Scientist: The target is the aliphatic sulfonates ATP-binding ABC transporter protein from Bifidobacterium psychraerophilum.

Its sequence is: MTTHPVCEEDGSCGATKDPGPSTMPPARHASGAEGKTVLEMSGIAKIFGERTVLNDVSLTVRGQDKVVLIGRSGCGKSTLLRLAAELLIPSSGTVRRAEDAAFVFQDARLVPWLRIWQNVTFGCHASASERRERTREALRSVGLPGRENDWPAHLSGGQQQRVALARALVRHPRLLLLDEPFGALDALTRADMQDLLLELQQRHHYAMLLVTHDIEEAIILGDTVLTLRDGHITDRIDCTGVQHDSLMHLELRELLKHTLQ

The starting nanobody is: QLQLVESGGGLVQPGGSLRLSCEASGFTISIEDMGWYRQAPGKQRELVAFILFYGDTEYADSVKGRFTISRDNAKNTVYLQMNSLRPEDTAIYYCAKADYGGGGPDSEPFAYWGKGTPVTVSS

A model of the two together, with the target as the first chain:
């Protein structure tokens, strides 16, 4: 039997000190939220040629945190996320994260000449029957039972994104990094996918860092919403437990609108 | 301008090794899925190895255990280490960047690829 090449969670995440970065908001609540640090970015700068995209950015994500980064198009959100994923190297500063992280793009990036089960278990060294069985379970968790033998072209955009989530989660990550994961979907499908993401997070207990430009998405998905403007994190806003259409929701919407101006 | 430039091909005896390089310019490979293809004379182009942006790989059955695809994001370069070469590995080898324009099993997944580097395995 071939072992899946997934990092073991128990051996590779180091505890981190909790230093206050110079750009972080004042003290966070600590009551009942003792999580292992899964991502720490300290003093991050990123420069492309002569253009500075990020300047002195620091943030921390702990186990089971739902952190959303919001900002205007072109503000450096995706660059920061790709640095967190170690898909880019910072110009200065440091990134430390759990080795068992997974990344979800806005497009599903399903390999079109592979069936769904081959996509979900890409790189797995197990037998075809084992890979299909793992896929059946993963697809059930994302609401697509019975689709393991389909081709990507048979699926809608929302269904393909459910497969991309299944592919990410089959690795049992402690950290999920999402780059505008529902930005290409219509409003109804986007709402369904947001609900799915919250359900999966509650079931699998991963931490997440999600970037979006959508204020409503940030309030719905985030416990903590960080705003990014001109290469800096400018605000940290607690959105934990906010109910749809509550007065708090409306107040947060207006706050975020003003912050993003 | 987006470009992929392959190098490292040549003549080698059976059982030998070569390392192919593919340097990308005009885009960053760190967020791309990349592949190596080969085409022998009179044959159709076939996928040899494929690497996802986060490092997972898959190989054609004919090369599993002998070939290794890898990437160096700092050098914007993809590699193909070819060991235990056989005469049937003789081909022009092409590096390619995936393009997910959608489609069924017959879809070509490439937007860009290089001009290739020839590999000849003969005694």
């Amino acid at each position: 039997m071939t072992t899946h090449p997934v990092c073991e969670e128990d051996g590779s995440c180091g505890a981190t000190k909790d230093p206050g970065p110079s750009t972080m908001p004042p003290a966070r609540h600590a009551s009942g939220a003792e999580g292992k640090t899964v991502l720490e970015m300290s003093g991050i700068a990123k420069i492309f040629g002569e253009r500075t995209v990020l300047n002195d950015v620091s943030l921390t994500v702990r186990g089971q945190d739902k952190v959303v980064l919001i900002g205007r198009s072109g503000c450096g959100k995706s660059t920061l996320l790709r640095l967190a994923a170690e898909l880019l190297i910072p110009s200065s500063g440091t990134v430390r994260r759990a080795e068992d992280a997974a990344f979800v793009f806005q497009d599903a990036r399903l390999v079109p000449w592979l069936r769904i089960w081959q996509n979900v278990t890409f790189g797995c060294h197990a037998s075809a029957s084992e890979r299909r069985e793992r896929t059946r379970e993963a697809l059930r968790s994302v609401g697509l039972p019975g689709r393991e033998n389909d081709w990507p072209a048979h699926l809608s955009g929302g269904q393909q994104q459910r497969v991309a989530l299944a592919r990410a989660l089959v690795r049992h990550p402690r950290l999920l990094l999402l780059d505008e994961p529902f930005g290409a979907l219509d409003a109804l499908t986007r709402a369904d996918m947001q609900d799915l993401l919250l359900e999966l997070q509650q079931r699998h207990h991963y931490a997440m860092l999600l970037v979006t430009h959508d204020i409503e998405e940030a309030i719905i998905l985030g416990d903590t919403v960080l705003t990014l403007r001109d290469g800096h994190i400018t605000d940290r806003i607690d959105c934990t437990g906010v109910q749809h259409d509550s007065l708090m929701h409306l107040e947060l919407r207006e706050l975020l609108k003003h912050t993003l101006q | 301008q987006l470009q992929l430039v392959e190098s490292g091909g040549g003549l080698v005896q059976p059982g030998g090794s070569l390392r192919l390089s593919c340097e990308a310019s005009g885009f960053t490979i760190s967020i791309e899925d990349m592949g190596w293809y080969r085409q022998a004379p009179g044959k159709q182009r076939e996928l040899v190895a494929f690497i996802l942006f986060y490092g997972d790989t898959e190989y054609a059955d004919s090369v599993k255990g002998r070939f290794t695809i890898s990437r160096d994001n700092a050098k914007n370069t993809v590699y193909l280490q070819m060991n235990s070469l056989r005469p049937e590995d003789t081909a022009i080898y092409y590096c390619a960047k995936a393009d997910y324009g959608g489609g069924g099993p017959d879809s070509e997944p490439f937007a860009y690829w290089g001009k290739g580097t020839p590999v000849t395995v003969s005694s």

Colleague: All structures and binding outcomes here are computed predictions, not measurements.

Scientist: Numbering each chain sequentially, binder Ser107 in CDR3 has no steady target contact. Tell me what S107P does to predicted affinity.

Colleague: It leaves it about unchanged. Proline finds no lasting partner either, which may explain why its rigid ring is tolerated. The starting design remains the incumbent, the best so far.

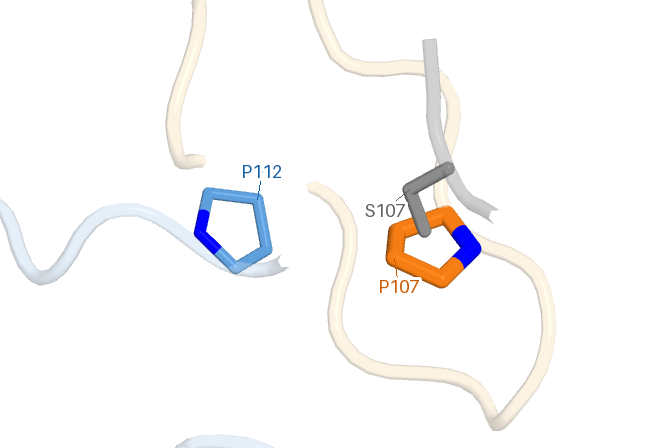
S107P near target Pro112, with the old side chain gray, the new one orange and the target blue. Dashes in these pictures mark polar contacts in a single prediction; the text goes by what most predictions agree on, which may be fewer bonds.

Scientist: In the binder's CDR1, Thr28 grazes target Leu88, while Ile31 lies against target Arg82 and Leu87 and hydrogen-bonds through its backbone to target Arg109. CDR2's Phe53 meets target Leu87, Phe103 and Phe105. How do you categorise T28K+I31V+F53L?

Colleague: As affinity-reducing in the prediction, with no reliable binding pose. Smaller side chains at 31 and 53 may underfill that hydrophobic patch, but no single swap can be blamed.

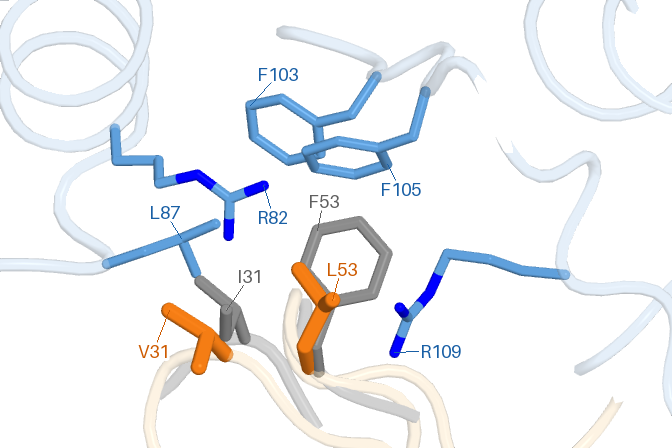
I31V+F53L with target Arg82, Leu87, Phe103, Phe105 and Arg109.

Scientist: Binder Thr57 in CDR2 only brushes target Phe122 and Gly123. Is the T57A variant modelled as tighter or looser than the incumbent?

Colleague: Tighter, so T57A is carried forward. Alanine brushes the same residues, and binder Tyr100 loses its contact with target Leu110. The contacts don't explain the gain.

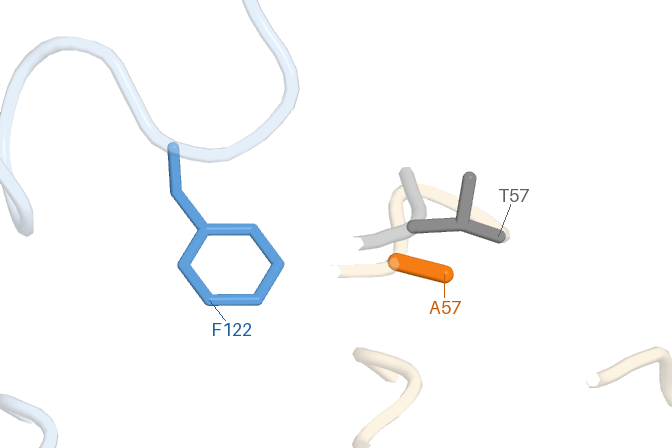
T57A beside target Phe122.

Scientist: Next door, binder Glu58 rests on target Phe122, hydrogen-bonds to the backbone of target Gly123 and forms a salt bridge with target Arg131. Would E58D be preferred over the incumbent?

Colleague: No, the incumbent is predicted to bind better. Aspartate still meets target Phe122 but loses both polar links. It has the same charge and is one carbon shorter, so reach probably matters.

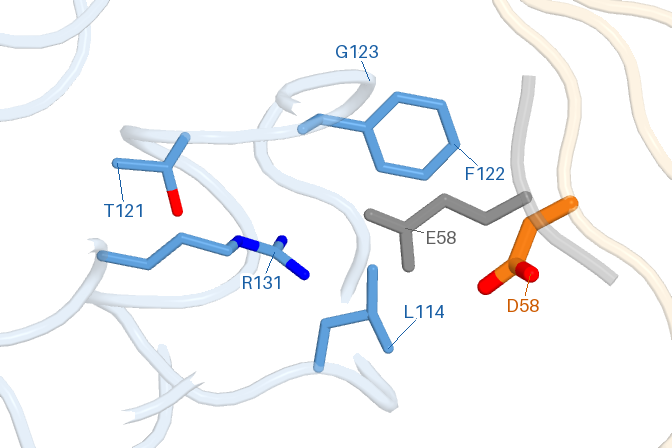
E58D with target Phe122, Gly123 and Arg131.

Scientist: Binder Phe50 in CDR2 sits against target Val111, Trp113 and Phe122. With F50K, would the binder hold on more firmly?

Colleague: No, far less firmly, by the prediction, and no dependable pose emerges. Lysine would replace an aromatic ring with a charge among nonpolar side chains, where shedding its water is likely to be costly.

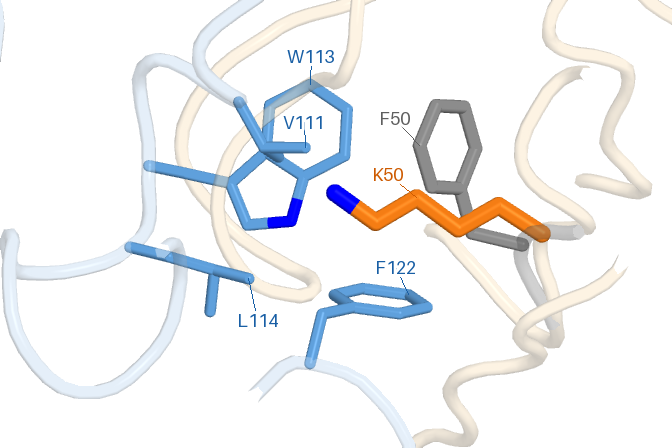
F50K laid onto the earlier design's pose, with target Val111, Trp113 and Phe122.

Scientist: Binder Ser30 in CDR1 touches target Leu87 and hydrogen-bonds to its backbone. In short, what is the expected effect of S30R?

Colleague: It is expected to diminish binding. Arginine spreads over target Leu87, Leu88 and Ile89, and binder Tyr100 regains target Leu110, but the hydrogen bond disappears. The extra contact apparently cannot replace a small, well-placed polar group.

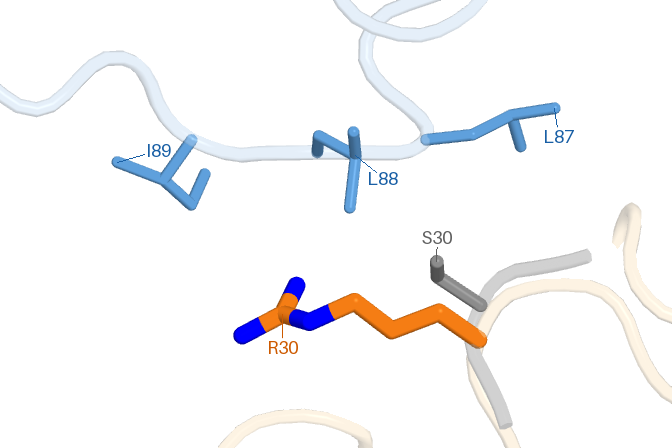
S30R with target Leu87, Leu88 and Ile89.

Scientist: Binder Asp33 in CDR1 grazes target Arg109, while CDR3's Pro109 and Phe110 lean on target Trp113. What does D33E+P109L+F110R do to predicted affinity?

Colleague: It lowers it sharply, and the binder cannot be placed with confidence. Losing two rings beside the tryptophan, along with proline's restraint on the loop, could be responsible, though the three swaps aren't separated.

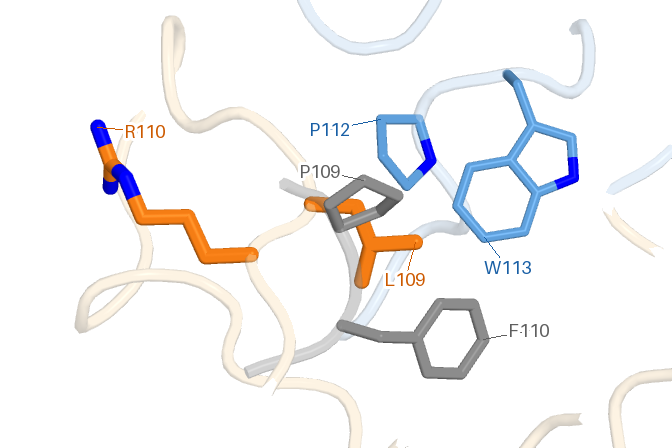
P109L+F110R with target Pro112 and Trp113.

Scientist: Binder Tyr100 in CDR3 lies against target Arg109 and Pro112. Is Y100R affinity-enhancing, affinity-reducing or neutral?

Colleague: Affinity-reducing, as modelled. The new arginine loses that packing and sits close to target Arg109, so the positive charges probably repel. Elsewhere, binder Gly104 gains a backbone-to-backbone hydrogen bond with target Pro112, and binder Pro105 meets target Trp151, without making up the loss.

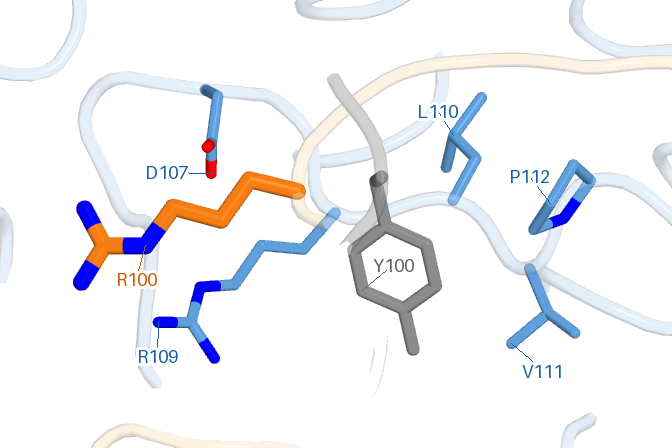
Y100R with target Asp107, Arg109 and Pro112.

Scientist: Back to binder Phe50, on target Val111, Trp113 and Phe122. Is the F50I variant tighter or looser than the incumbent?

Colleague: Looser, the prediction says. Isoleucine keeps target Trp113 and Phe122 but misses Val111. The setback is milder than with lysine, suggesting that hydrophobicity does part of the job and the ring's breadth does the rest.

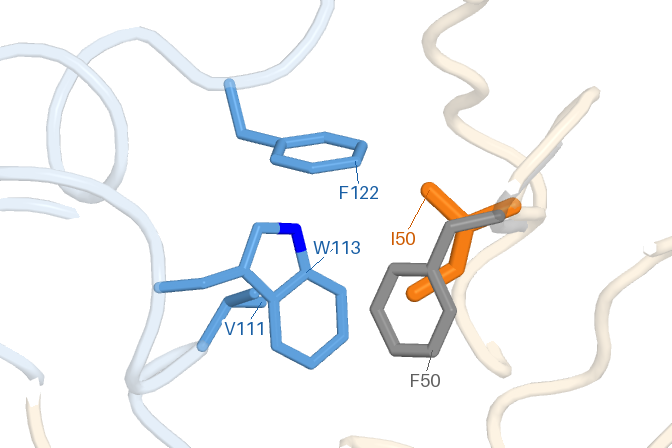
F50I with target Val111, Trp113 and Phe122.

Scientist: Binder Ser30 hydrogen-bonds to target Leu87, binder Phe53 covers target Leu87, Phe103 and Phe105, and binder Ala57 skims target Phe122 and Gly123. Would S30I+F53V+A57I be preferred?

Colleague: No, the incumbent is predicted to bind far better, and the variant's pose is uncertain. Isoleucine lacks serine's hydroxyl, valine covers much less than phenylalanine, and position 57 gains bulk. Any of these might contribute.

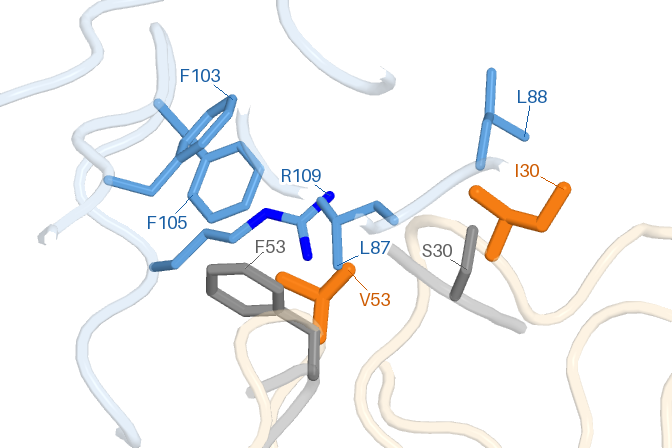
S30I+F53V with target Leu87, Leu88, Phe103 and Phe105.

Scientist: Binder Leu52 in CDR2 presses against target Phe122. Would L52F give a firmer hold?

Colleague: No, the computed hold is far weaker, with no trustworthy pose. Both side chains are hydrophobic, so shape is the likely problem: the larger, rigid ring may not fit where leucine does.

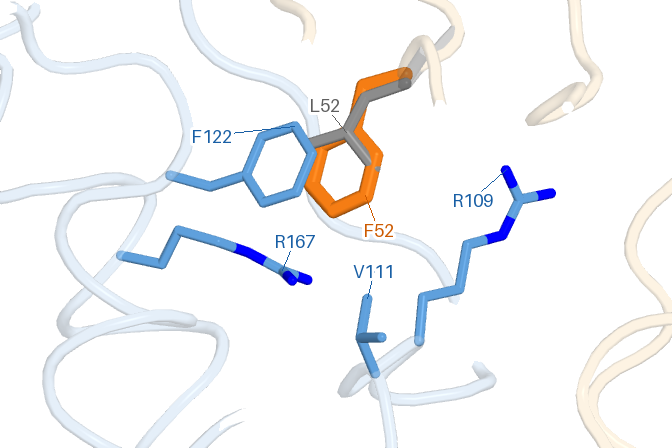
L52F with target Arg109, Val111, Phe122 and Arg167.

Scientist: Binder Leu52, Asp56 and Glu58 all touch target Phe122. The two acids pair with target Arg171 and Arg131 respectively, and the glutamate also hydrogen-bonds to target Gly123. Briefly, what should I expect from L52I+D56K+E58S?

Colleague: It is expected to diminish binding greatly, and no convincing complex emerges. Reversing one negative charge and removing another plausibly spoils the match to those arginines, although the altered branching at 52 may also count.

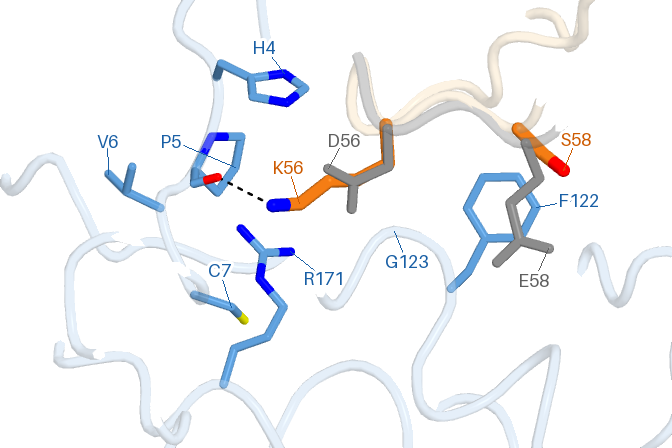
D56K+E58S with target Phe122, Gly123 and Arg171.

Scientist: Take binder Tyr100 again, against target Arg109 and Pro112. Tell me what Y100M does to predicted affinity.

Colleague: It lowers it. Methionine touches target Val111 and Pro112 but leaves Arg109. Since a neutral replacement also falls short, repulsion is unlikely to be the whole story at this position. A flat ring may simply lie better along the target's arginine.

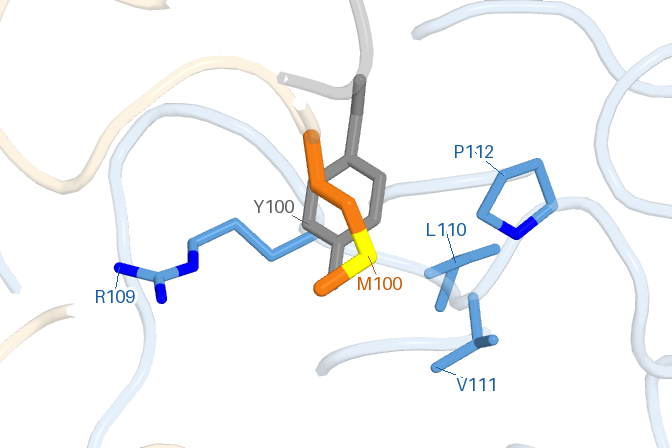
Y100M with target Arg109, Leu110, Val111 and Pro112.

Scientist: Binder Tyr54 in CDR2 just reaches target Arg167 and Arg171. In CDR3, Gly101 has no steady partner and Phe110 leans on target Trp113. How do you categorise Y54T+G101S+F110Y?

Colleague: As strongly affinity-enhancing in the prediction. It becomes the incumbent, retaining T57A. None of the new residues contacts the target consistently, though binder Tyr100 regains target Leu110. That hardly explains so large a gain. The loops may settle differently, but no one swap can take the credit.

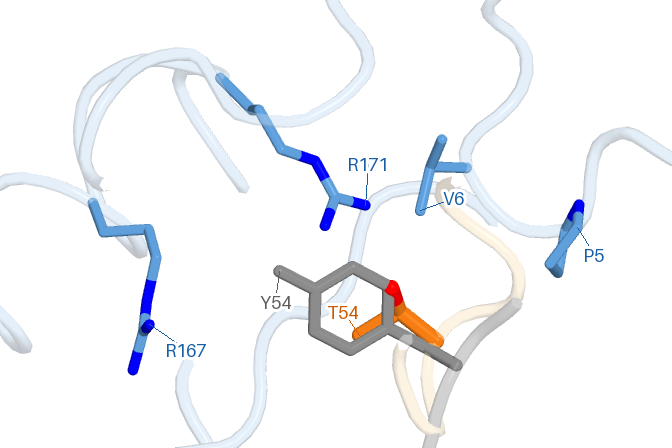
Y54T with target Pro5, Val6, Arg167 and Arg171.

Scientist: Binder Leu52 and Glu58 still touch target Phe122, the glutamate keeping its links to target Gly123 and Arg131. Binder Tyr100 now meets target Arg109, Leu110 and Pro112. Is L52M+E58Y+Y100D tighter or looser than the new incumbent?

Colleague: Much looser, as computed, with no well-defined pose. It removes both the glutamate and the CDR3 ring whose single replacements are unfavorable, so those losses may add up. Methionine's share is unknown.

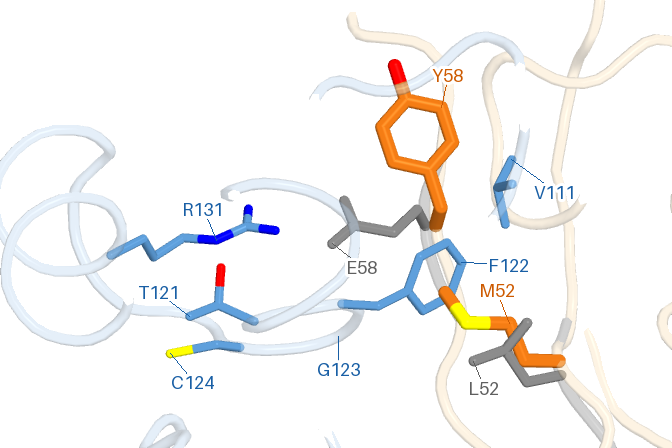
L52M+E58Y laid onto the earlier design's pose, with target Val111, Phe122, Gly123 and Arg131.

Scientist: In the incumbent, binder Leu52 and Asp56 rest against target Phe122, and binder Ser107 grazes target Pro112. Would L52D+D56E+S107A be preferred?

Colleague: No, predicted binding is far better for the incumbent. Binder Asp52 still touches target Phe122, while binder Glu56 meets target Phe122 and Gly123 and forms a salt bridge with target Arg171. Binder Ala107 has no steady contact. Packing is lost between binder Glu58 and target Gly123, and between binder Tyr100 and target Pro112. Putting a charge in leucine's nonpolar spot may outweigh the added salt bridge, though that swap isn't isolated.

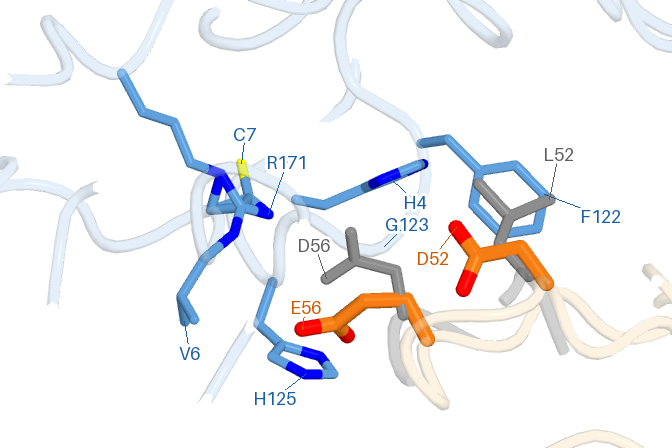
L52D+D56E with target Phe122, Gly123 and Arg171.

Scientist: Which design comes out best overall?

Colleague: The one carrying Y54T+T57A+G101S+F110Y. It is predicted to bind far better than the start, with a confidently modelled interface.

Its sequence is: QLQLVESGGGLVQPGGSLRLSCEASGFTISIEDMGWYRQAPGKQRELVAFILFTGDAEYADSVKGRFTISRDNAKNTVYLQMNSLRPEDTAIYYCAKADYSGGGPDSEPYAYWGKGTPVTVSS

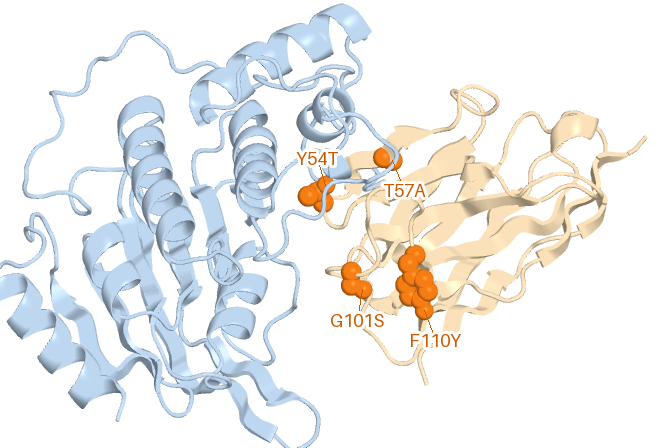
The whole final complex, with the target pale blue, the binder pale orange and the side chains of Y54T+T57A+G101S+F110Y as orange spheres.

Scientist: So what does this target want from a binder?

Colleague: The predictions favor closely fitted hydrophobic side chains on two patches. Target Val111, Trp113 and Phe122 take the broad ring of binder Phe50, flanked by binder Leu52, Pro109 and framework Leu47. Target Leu87, Phe103 and Phe105 take binder Phe53, with Ile31 alongside, though the swaps at those two positions come only in combinations. An aromatic ring at binder position 100 suits target Arg109, Leu110 and Pro112.

Around these, they favor polar groups of suitable reach: binder Ser30 for the backbone of target Leu87, and binder Glu58 for target Gly123 and Arg131. Binder Asp33 also pairs with target Arg109 in the final model. Alanine is favored at binder position 57, as is the binder trio Thr54, Ser101 and Tyr110, despite little direct contact.

They argue against lysine or a smaller hydrophobe at binder position 50, a bulky ring or probably a charge at 52, a shorter acid at 58, and arginine at 30 or 100.